Designing a nanobody against ribosomal protein bL21

The target is large ribosomal subunit protein bL21 from Bacteroidota: MYVIVEIAGFQYKVYQDRFVYIPRLKQKEGENVTFNRVLLLERSGDVTIGTPFIKKIQVIGKVLSHIKSDKIIVFKKKRRKGYQIKQGHRQKLTKLKIISINME

The starting nanobody, numbered sequentially like the target, is: QVQLQESGGGLVQAGGSLRLSCAASGRTSNIFLMGWFRQAPGKEREFVAAVIVENGRTYNADSVKGRFTISRDNAKNTVSLQMNSLKPEDTAVYYCAALLLHNGPGSKPYYWGQGTQVTVSS

This is the structural model for those sequences.
Amino acid sequence: MYVIVEIAGFQYKVYQDRFVYIPRLKQKEGENVTFNRVLLLERSGDVTIGTPFIKKIQVIGKVLSHIKSDKIIVFKKKRRKGYQIKQGHRQKLTKLKIISINME
Amino acid sequence: QVQLQESGGGLVQAGGSLRLSCAASGRTSNIFLMGWFRQAPGKEREFVAAVIVENGRTYNADSVKGRFTISRDNAKNTVSLQMNSLKPEDTAVYYCAALLLHNGPGSKPYYWGQGTQVTVSS
Repeated sequence: MYVIVEIAGFQYKVYQDRFVYIPRLKQKEGENVTFNRVLLLERSGDVTIGTPFIKKIQVIGKVLSHIKSDKIIVFKKKRRKGYQIKQGHRQKLTKLKIISINME
Repeated sequence: QVQLQESGGGLVQAGGSLRLSCAASGRTSNIFLMGWFRQAPGKEREFVAAVIVENGRTYNADSVKGRFTISRDNAKNTVSLQMNSLKPEDTAVYYCAALLLHNGPGSKPYYWGQGTQVTVSS
């Protein structure tokens, strides 16, 4: 069983007791967060598809940590001599554990 | 970012067959599911059939089991719906849909085609 859930504008395939990396949340480590924007439920060979969201499903996640991703190169163009300036950037992420997927 | 184009709709007699096609273009690598929904006049849009891109597993609504078959051509990013034993109750606008994963902020969770009319006469 898994669901497709929308978190911070992104769509994630999630399973109970597994984790995902998402854009950094405001909640502190150890806090629970509820997500209601569920797009799809797959269970035992059946699928329920939202239009766009499935009602009466909640995803409960626990914030495990806030981290920064590996450094990536971001091009920033400054027009002075036609040179491009390369700048390192690390995305702010939250490691979120999926505690439960509740169906009413 | 993803565009869906349906074809194959039309008028058919009850008991007949029709094949719908939907071609996906654009950033298709993020597509998780492609499928078909339909909407009859005065009714809500309902699920018809879907295929999961990564494993090819298919799902059909109970109302069309044994009559409709969804298939996918991975090479062309195309899904088809073979509709057999058509009934007047199958008359609707059929919409192709795609569900994407990890498709950035401000993006839609589903992409929809424009729809193709299927009319089943008695």

Every structure and every effect on binding described here comes from computation, with no experiment behind it.

Should L100N/P105Y be a priority when choosing binders to make? Not particularly; predicted binding is about unchanged. In CDR3, position 100 only grazes the target's Q11 either way, while the tyrosine gives up proline's contact with the target's F10 and brushes Q91. The starting design remains the incumbent, the best so far, on which each step builds.

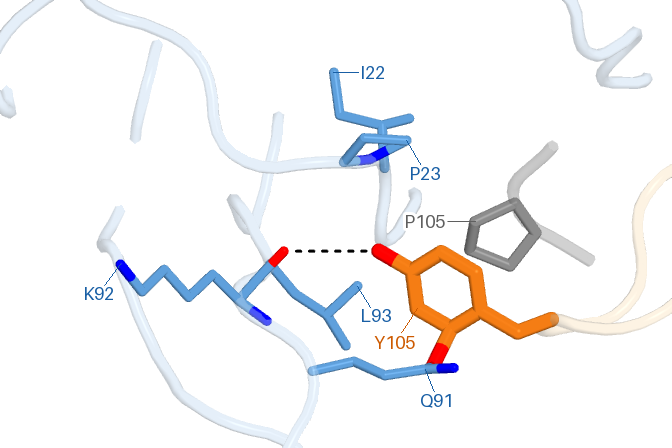
P105Y near target residues I22, P23 and Q91, with the old binder laid onto the new pose, the old side chain gray, the new one orange and the target blue. The close-ups each come from a single predicted structure, whose polar contacts are dashed; only those that persist from model to model count as bonds in the text.

Does Y59H/L99R make a better binder? No, a worse one, by prediction. In CDR2, Y59 lies against the target's G45, D46 and V47, while histidine keeps only V47. In CDR3, arginine hydrogen-bonds to the target backbone at L39 and P52 but loses leucine's contact with L40. Burying a charge among nonpolar residues may be costly, though either replacement could be responsible.

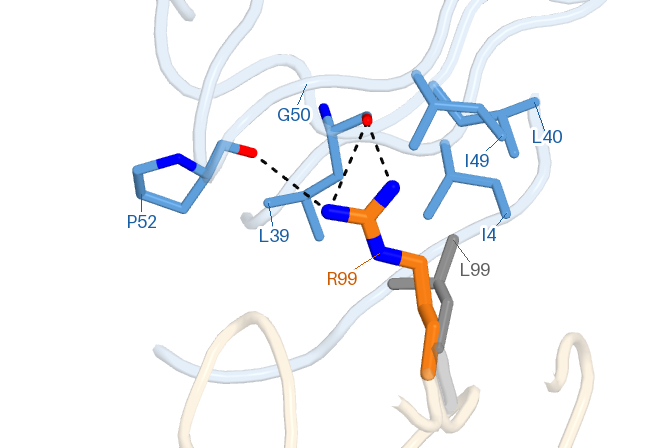
L99R among target residues L39, L40 and P52.

Does A50G/G104A reduce affinity? No, modelled affinity seems steady. Glycine in CDR2 loses A50's faint contact with the target's I49, and CDR3 position 104 skims the target's G9 and F10 as before. Neither methyl group appears to matter much.

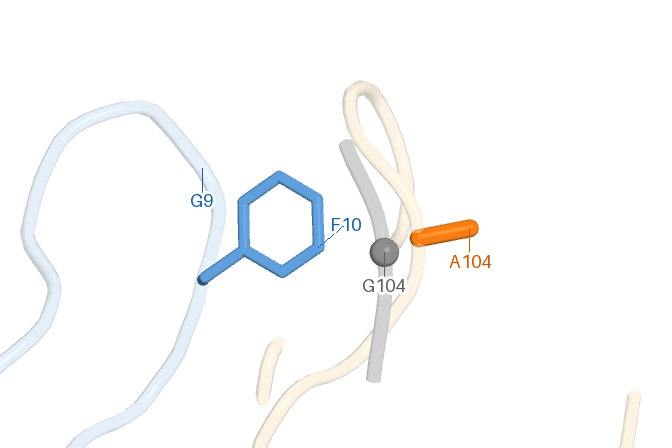
G104A beside target residues G9 and F10.

Does Y59S compromise recognition of the target? No, predicted recognition is essentially unaffected. Serine cannot cover the target's G45 and D46, but it still touches V47 and hydrogen-bonds to its backbone. The binder's I52 also settles against V47, which may help offset the missing ring.

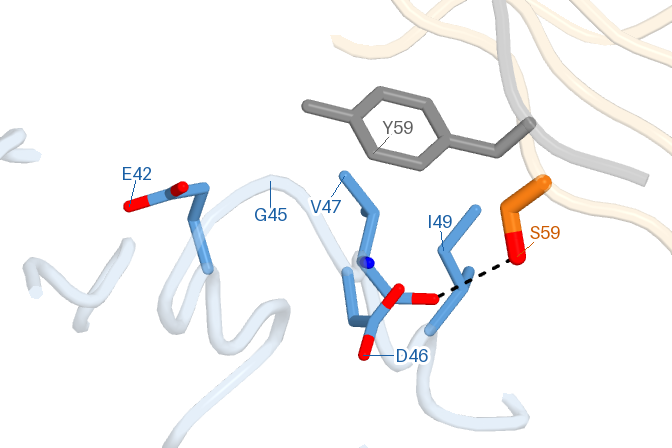
Y59S with target residues G45, D46 and V47.

Is I52R/H102M worth prioritizing? No, computed binding falls. The CDR2 arginine gains a hydrogen bond to the target's Y2 and a salt bridge to E42, but it sits near the target's positive K13, whose salt bridge with the binder's E54 disappears. In CDR3, methionine keeps the backbone hydrogen bond to the target's Q11 but loses histidine's contact with Y12. Charge repulsion and lost packing are both plausible causes.

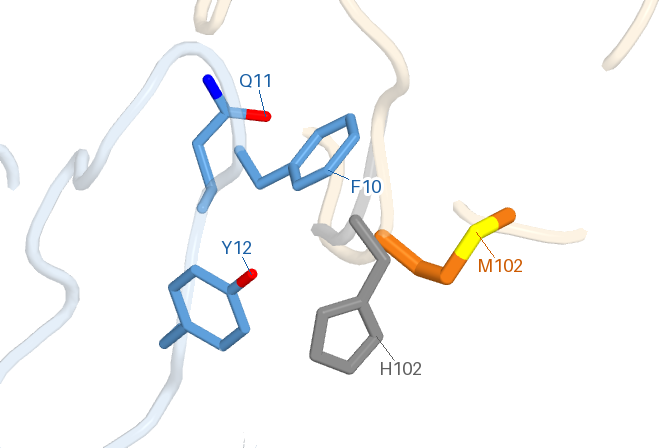
H102M alongside target residues F10, Q11 and Y12.

Does L101S/G104Q improve the binder? No, it is predicted to be far worse, and no reliable bound structure emerges. In the incumbent's CDR3, L101 rests on the target's I4 and Q11. Serine would remove that nonpolar surface, while glutamine might crowd the space beside the target's G9 and F10. This step cannot separate the two effects.

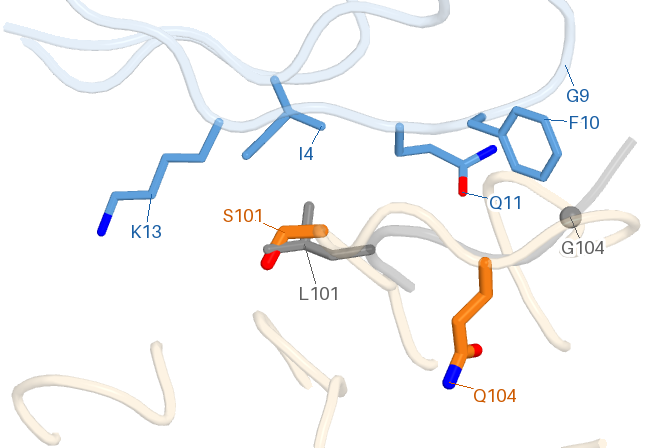
L101S/G104Q near target residues I4, G9, F10 and Q11.

Does Y59M weaken binding? No, expected affinity holds about level. Methionine retains only the target's V47, while the binder's R57 takes up contact with G45 and hydrogen-bonds to its backbone. As with serine, a neighbor may be compensating in this design.

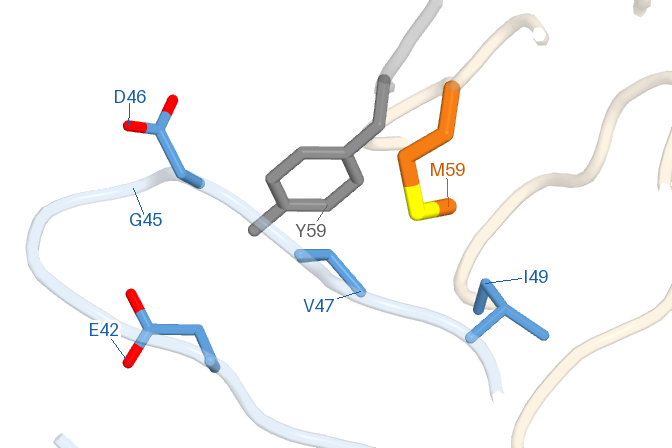
Y59M with target residues G45, D46 and V47.

Does F32L impair recognition? Yes, predicted recognition suffers severely, and the complex can no longer be modelled with confidence. F32, in CDR1, spans the target's Y2, I4 and L40. Leucine is hydrophobic too, so the result suggests that this patch needs the size or flat face of the ring.

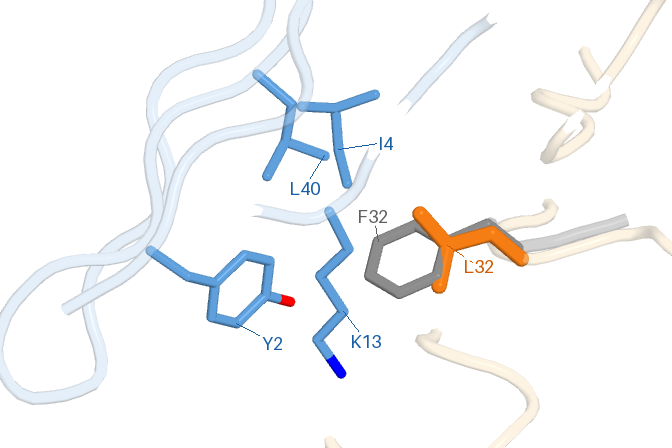
F32L at target residues Y2, I4 and L40.

Should L100M move up the list of binders to make? Yes, predicted binding rises. Methionine makes no more than leucine's glancing contact with the target's Q11, so its own contacts do not explain the gain. Elsewhere, the binder's L101 now reaches the target's Y12 and K13, and Y59 meets E42, hinting at a better-seated interface. The L100M design becomes the incumbent.

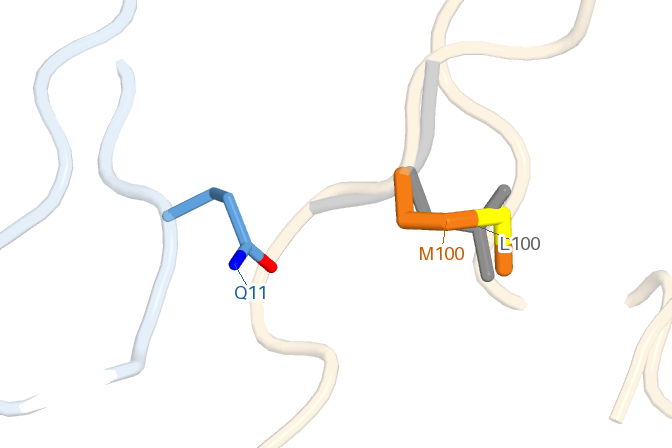
L100M beside target residue Q11.

Does L33F/L101S make this a better binder? No, a far worse one in the prediction, with no trustworthy docking position. L33, in CDR1, normally touches the target's I49, and L101 now covers I4, Q11, Y12 and K13. Both designs containing L101S lose their pose, which casts suspicion on serine, although it is never tested alone.

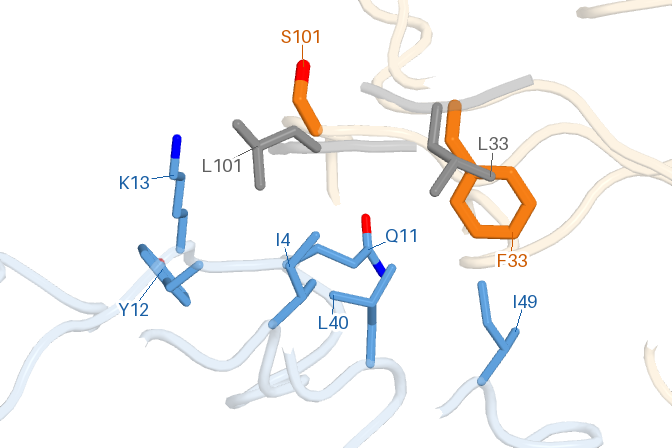
L33F/L101S near target residues I4, Q11, K13 and I49.

Does L33W/P105M lower affinity? Yes, computed affinity seems to decrease. Tryptophan still touches the target's I49, but methionine has only a weak hold on F10, where proline sat closely. The binder's F47 also loses the target's V47, and Y59 slips off E42. The bulky ring may displace its neighbors, or CDR3 may miss proline's rigidity.

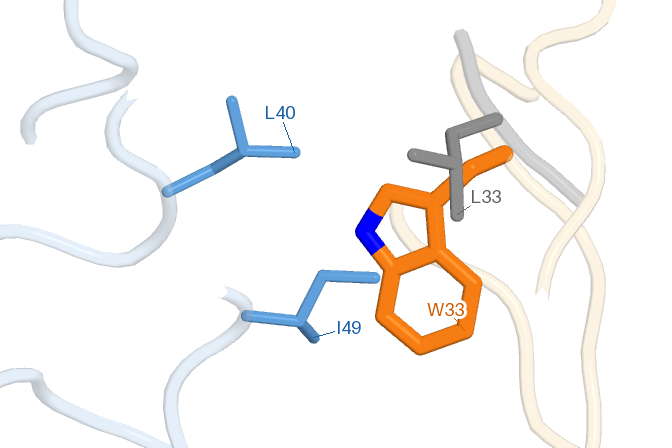
L33W next to target residues L40 and I49.

Does L101I/Y110I compromise recognition? No, predicted recognition improves greatly. Yet both CDR3 positions touch the target less. I101 only brushes I4, Q11 and K13, and I110 keeps P52 while giving up tyrosine's packing on L39 and I49 and its hydrogen bond to the L39 backbone. Meanwhile, the binder's F32 regains contact with the target's L40, and framework W112 meets T51. The compact side chains may let the surfaces fit better, but neither can be credited alone. Both join L100M in the new incumbent.

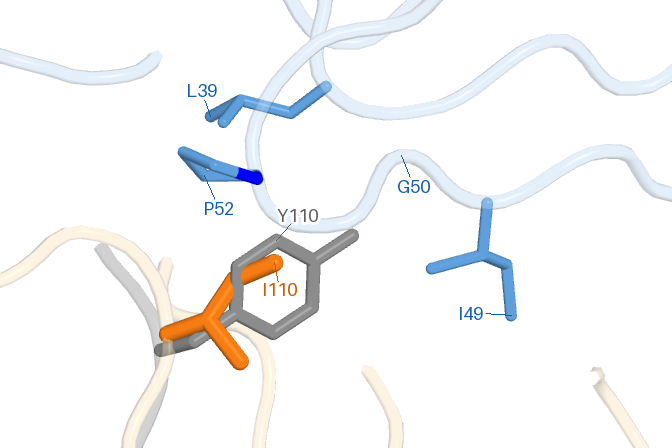
Y110I among target residues L39, I49 and P52.

Does Y59R deserve priority? No, modelled binding falls sharply. In this incumbent, Y59 hydrogen-bonds to the target's E42 and packs against E42, G45, D46 and V47. Arginine keeps only V47 and forms no salt bridge with the nearby acids. Tyrosine may matter more now than when serine and methionine were tolerated, since it did not then engage E42.

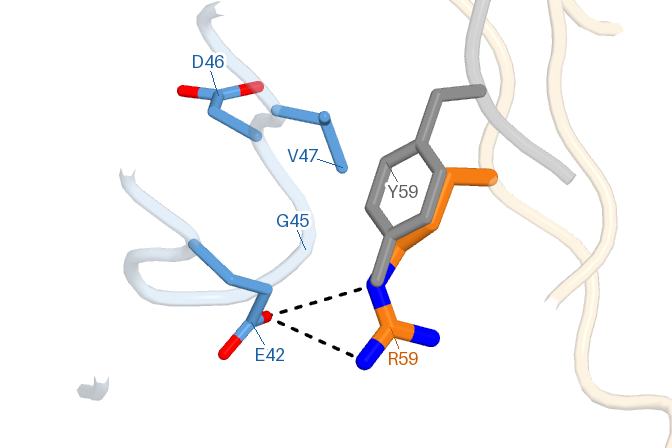
Y59R with target residues E42, G45, D46 and V47.

Does A50M/P105V yield a better binder? No, the prediction is far worse. Methionine reaches the target's V47, but framework F47 loses that same contact, and the binder's R57 and Y59 lose their polar links to the target's E42. Valine keeps the target's F10 but not G9. Crowding at position 50 is a plausible cause, though the loss of proline may contribute.

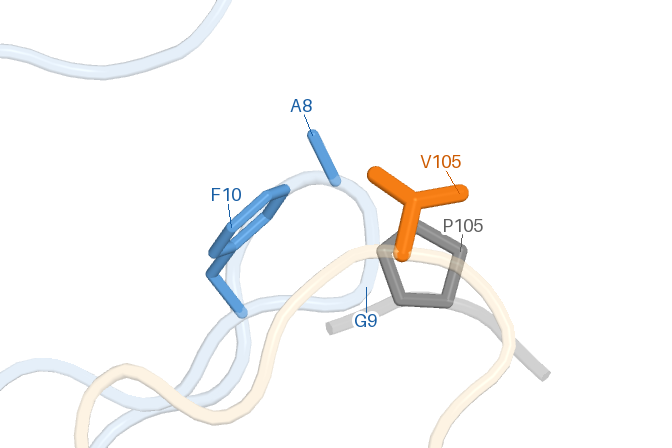
P105V beside target residues A8, G9 and F10.

Does Y59E reduce affinity? Yes, predicted affinity drops steeply. Glutamate still touches the target's G45 and V47, but it puts a negative charge beside E42 where there was a hydrogen bond. Repulsion probably hurts, yet positive arginine also fares badly, so losing tyrosine's ring and hydroxyl is the likelier shared cause.

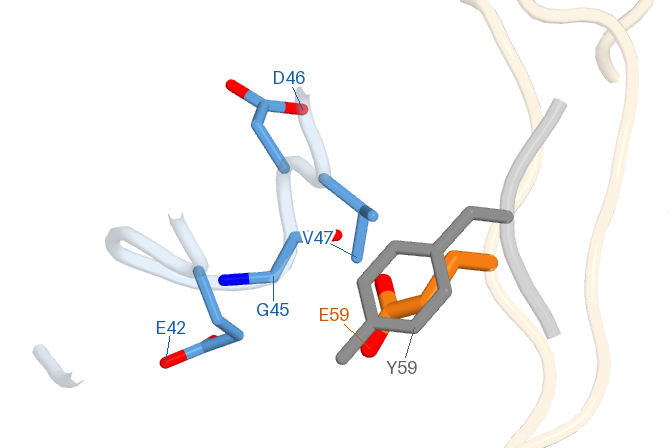
Y59E with target residues E42, G45 and V47.

Does E54S harm recognition? No, computed recognition is about the same. Serine drops the CDR2 salt bridge to the target's K13 and makes no lasting contact in its place. That ion pair seems to add little, perhaps because water competes for both charges. The incumbent keeps E54.

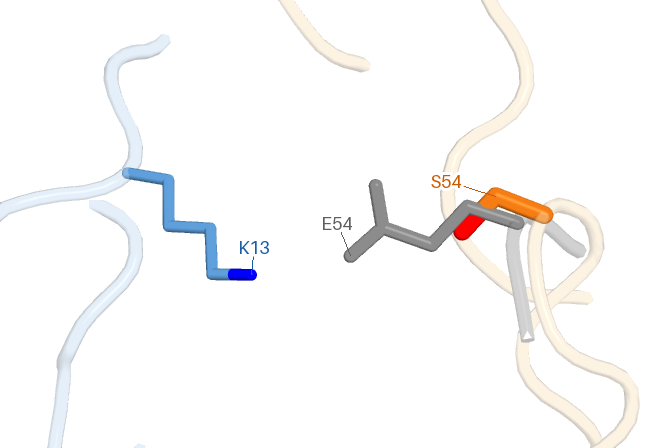
E54S near target residue K13.

The best design overall carries L100M/L101I/Y110I and is predicted to bind far better than the start, with a confidently modelled interface: QVQLQESGGGLVQAGGSLRLSCAASGRTSNIFLMGWFRQAPGKEREFVAAVIVENGRTYNADSVKGRFTISRDNAKNTVSLQMNSLKPEDTAVYYCAALMIHNGPGSKPIYWGQGTQVTVSS

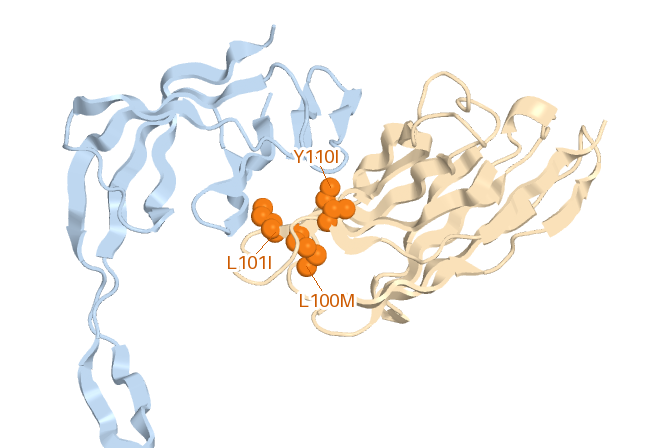
The whole final complex, with the target pale blue, the binder pale orange and the side chains that differ from the start as orange spheres.

The predictions favor a binder that covers this target's nonpolar strand residues with well-fitted side chains. Phenylalanine at binder position 32, over the target's Y2, I4 and L40, is the clearest requirement. Binder L99 covers I4, L39 and L40, while L33, F37 and F47 gather around the target's I49. Binder Y59 suits the stretch from the target's E42 to V47, with R57 also pairing with E42.

In CDR3, the favored combination is methionine at 100 with isoleucine at 101 and 110, the last resting on the target's P52. H102 and N103 hydrogen-bond to the target's Q11, and P105 sits on G9 and F10. The salt bridge from binder E54 looks optional.

The predictions argue against leucine at binder position 32 and against either charge at 59. Less certainly, since these come only in pairs, they disfavor serine at 101, arginine at 52 or 99, and bulky residues at 33 or 50. On this target, overall fit appears to matter more than extra hydrogen bonds or salt bridges.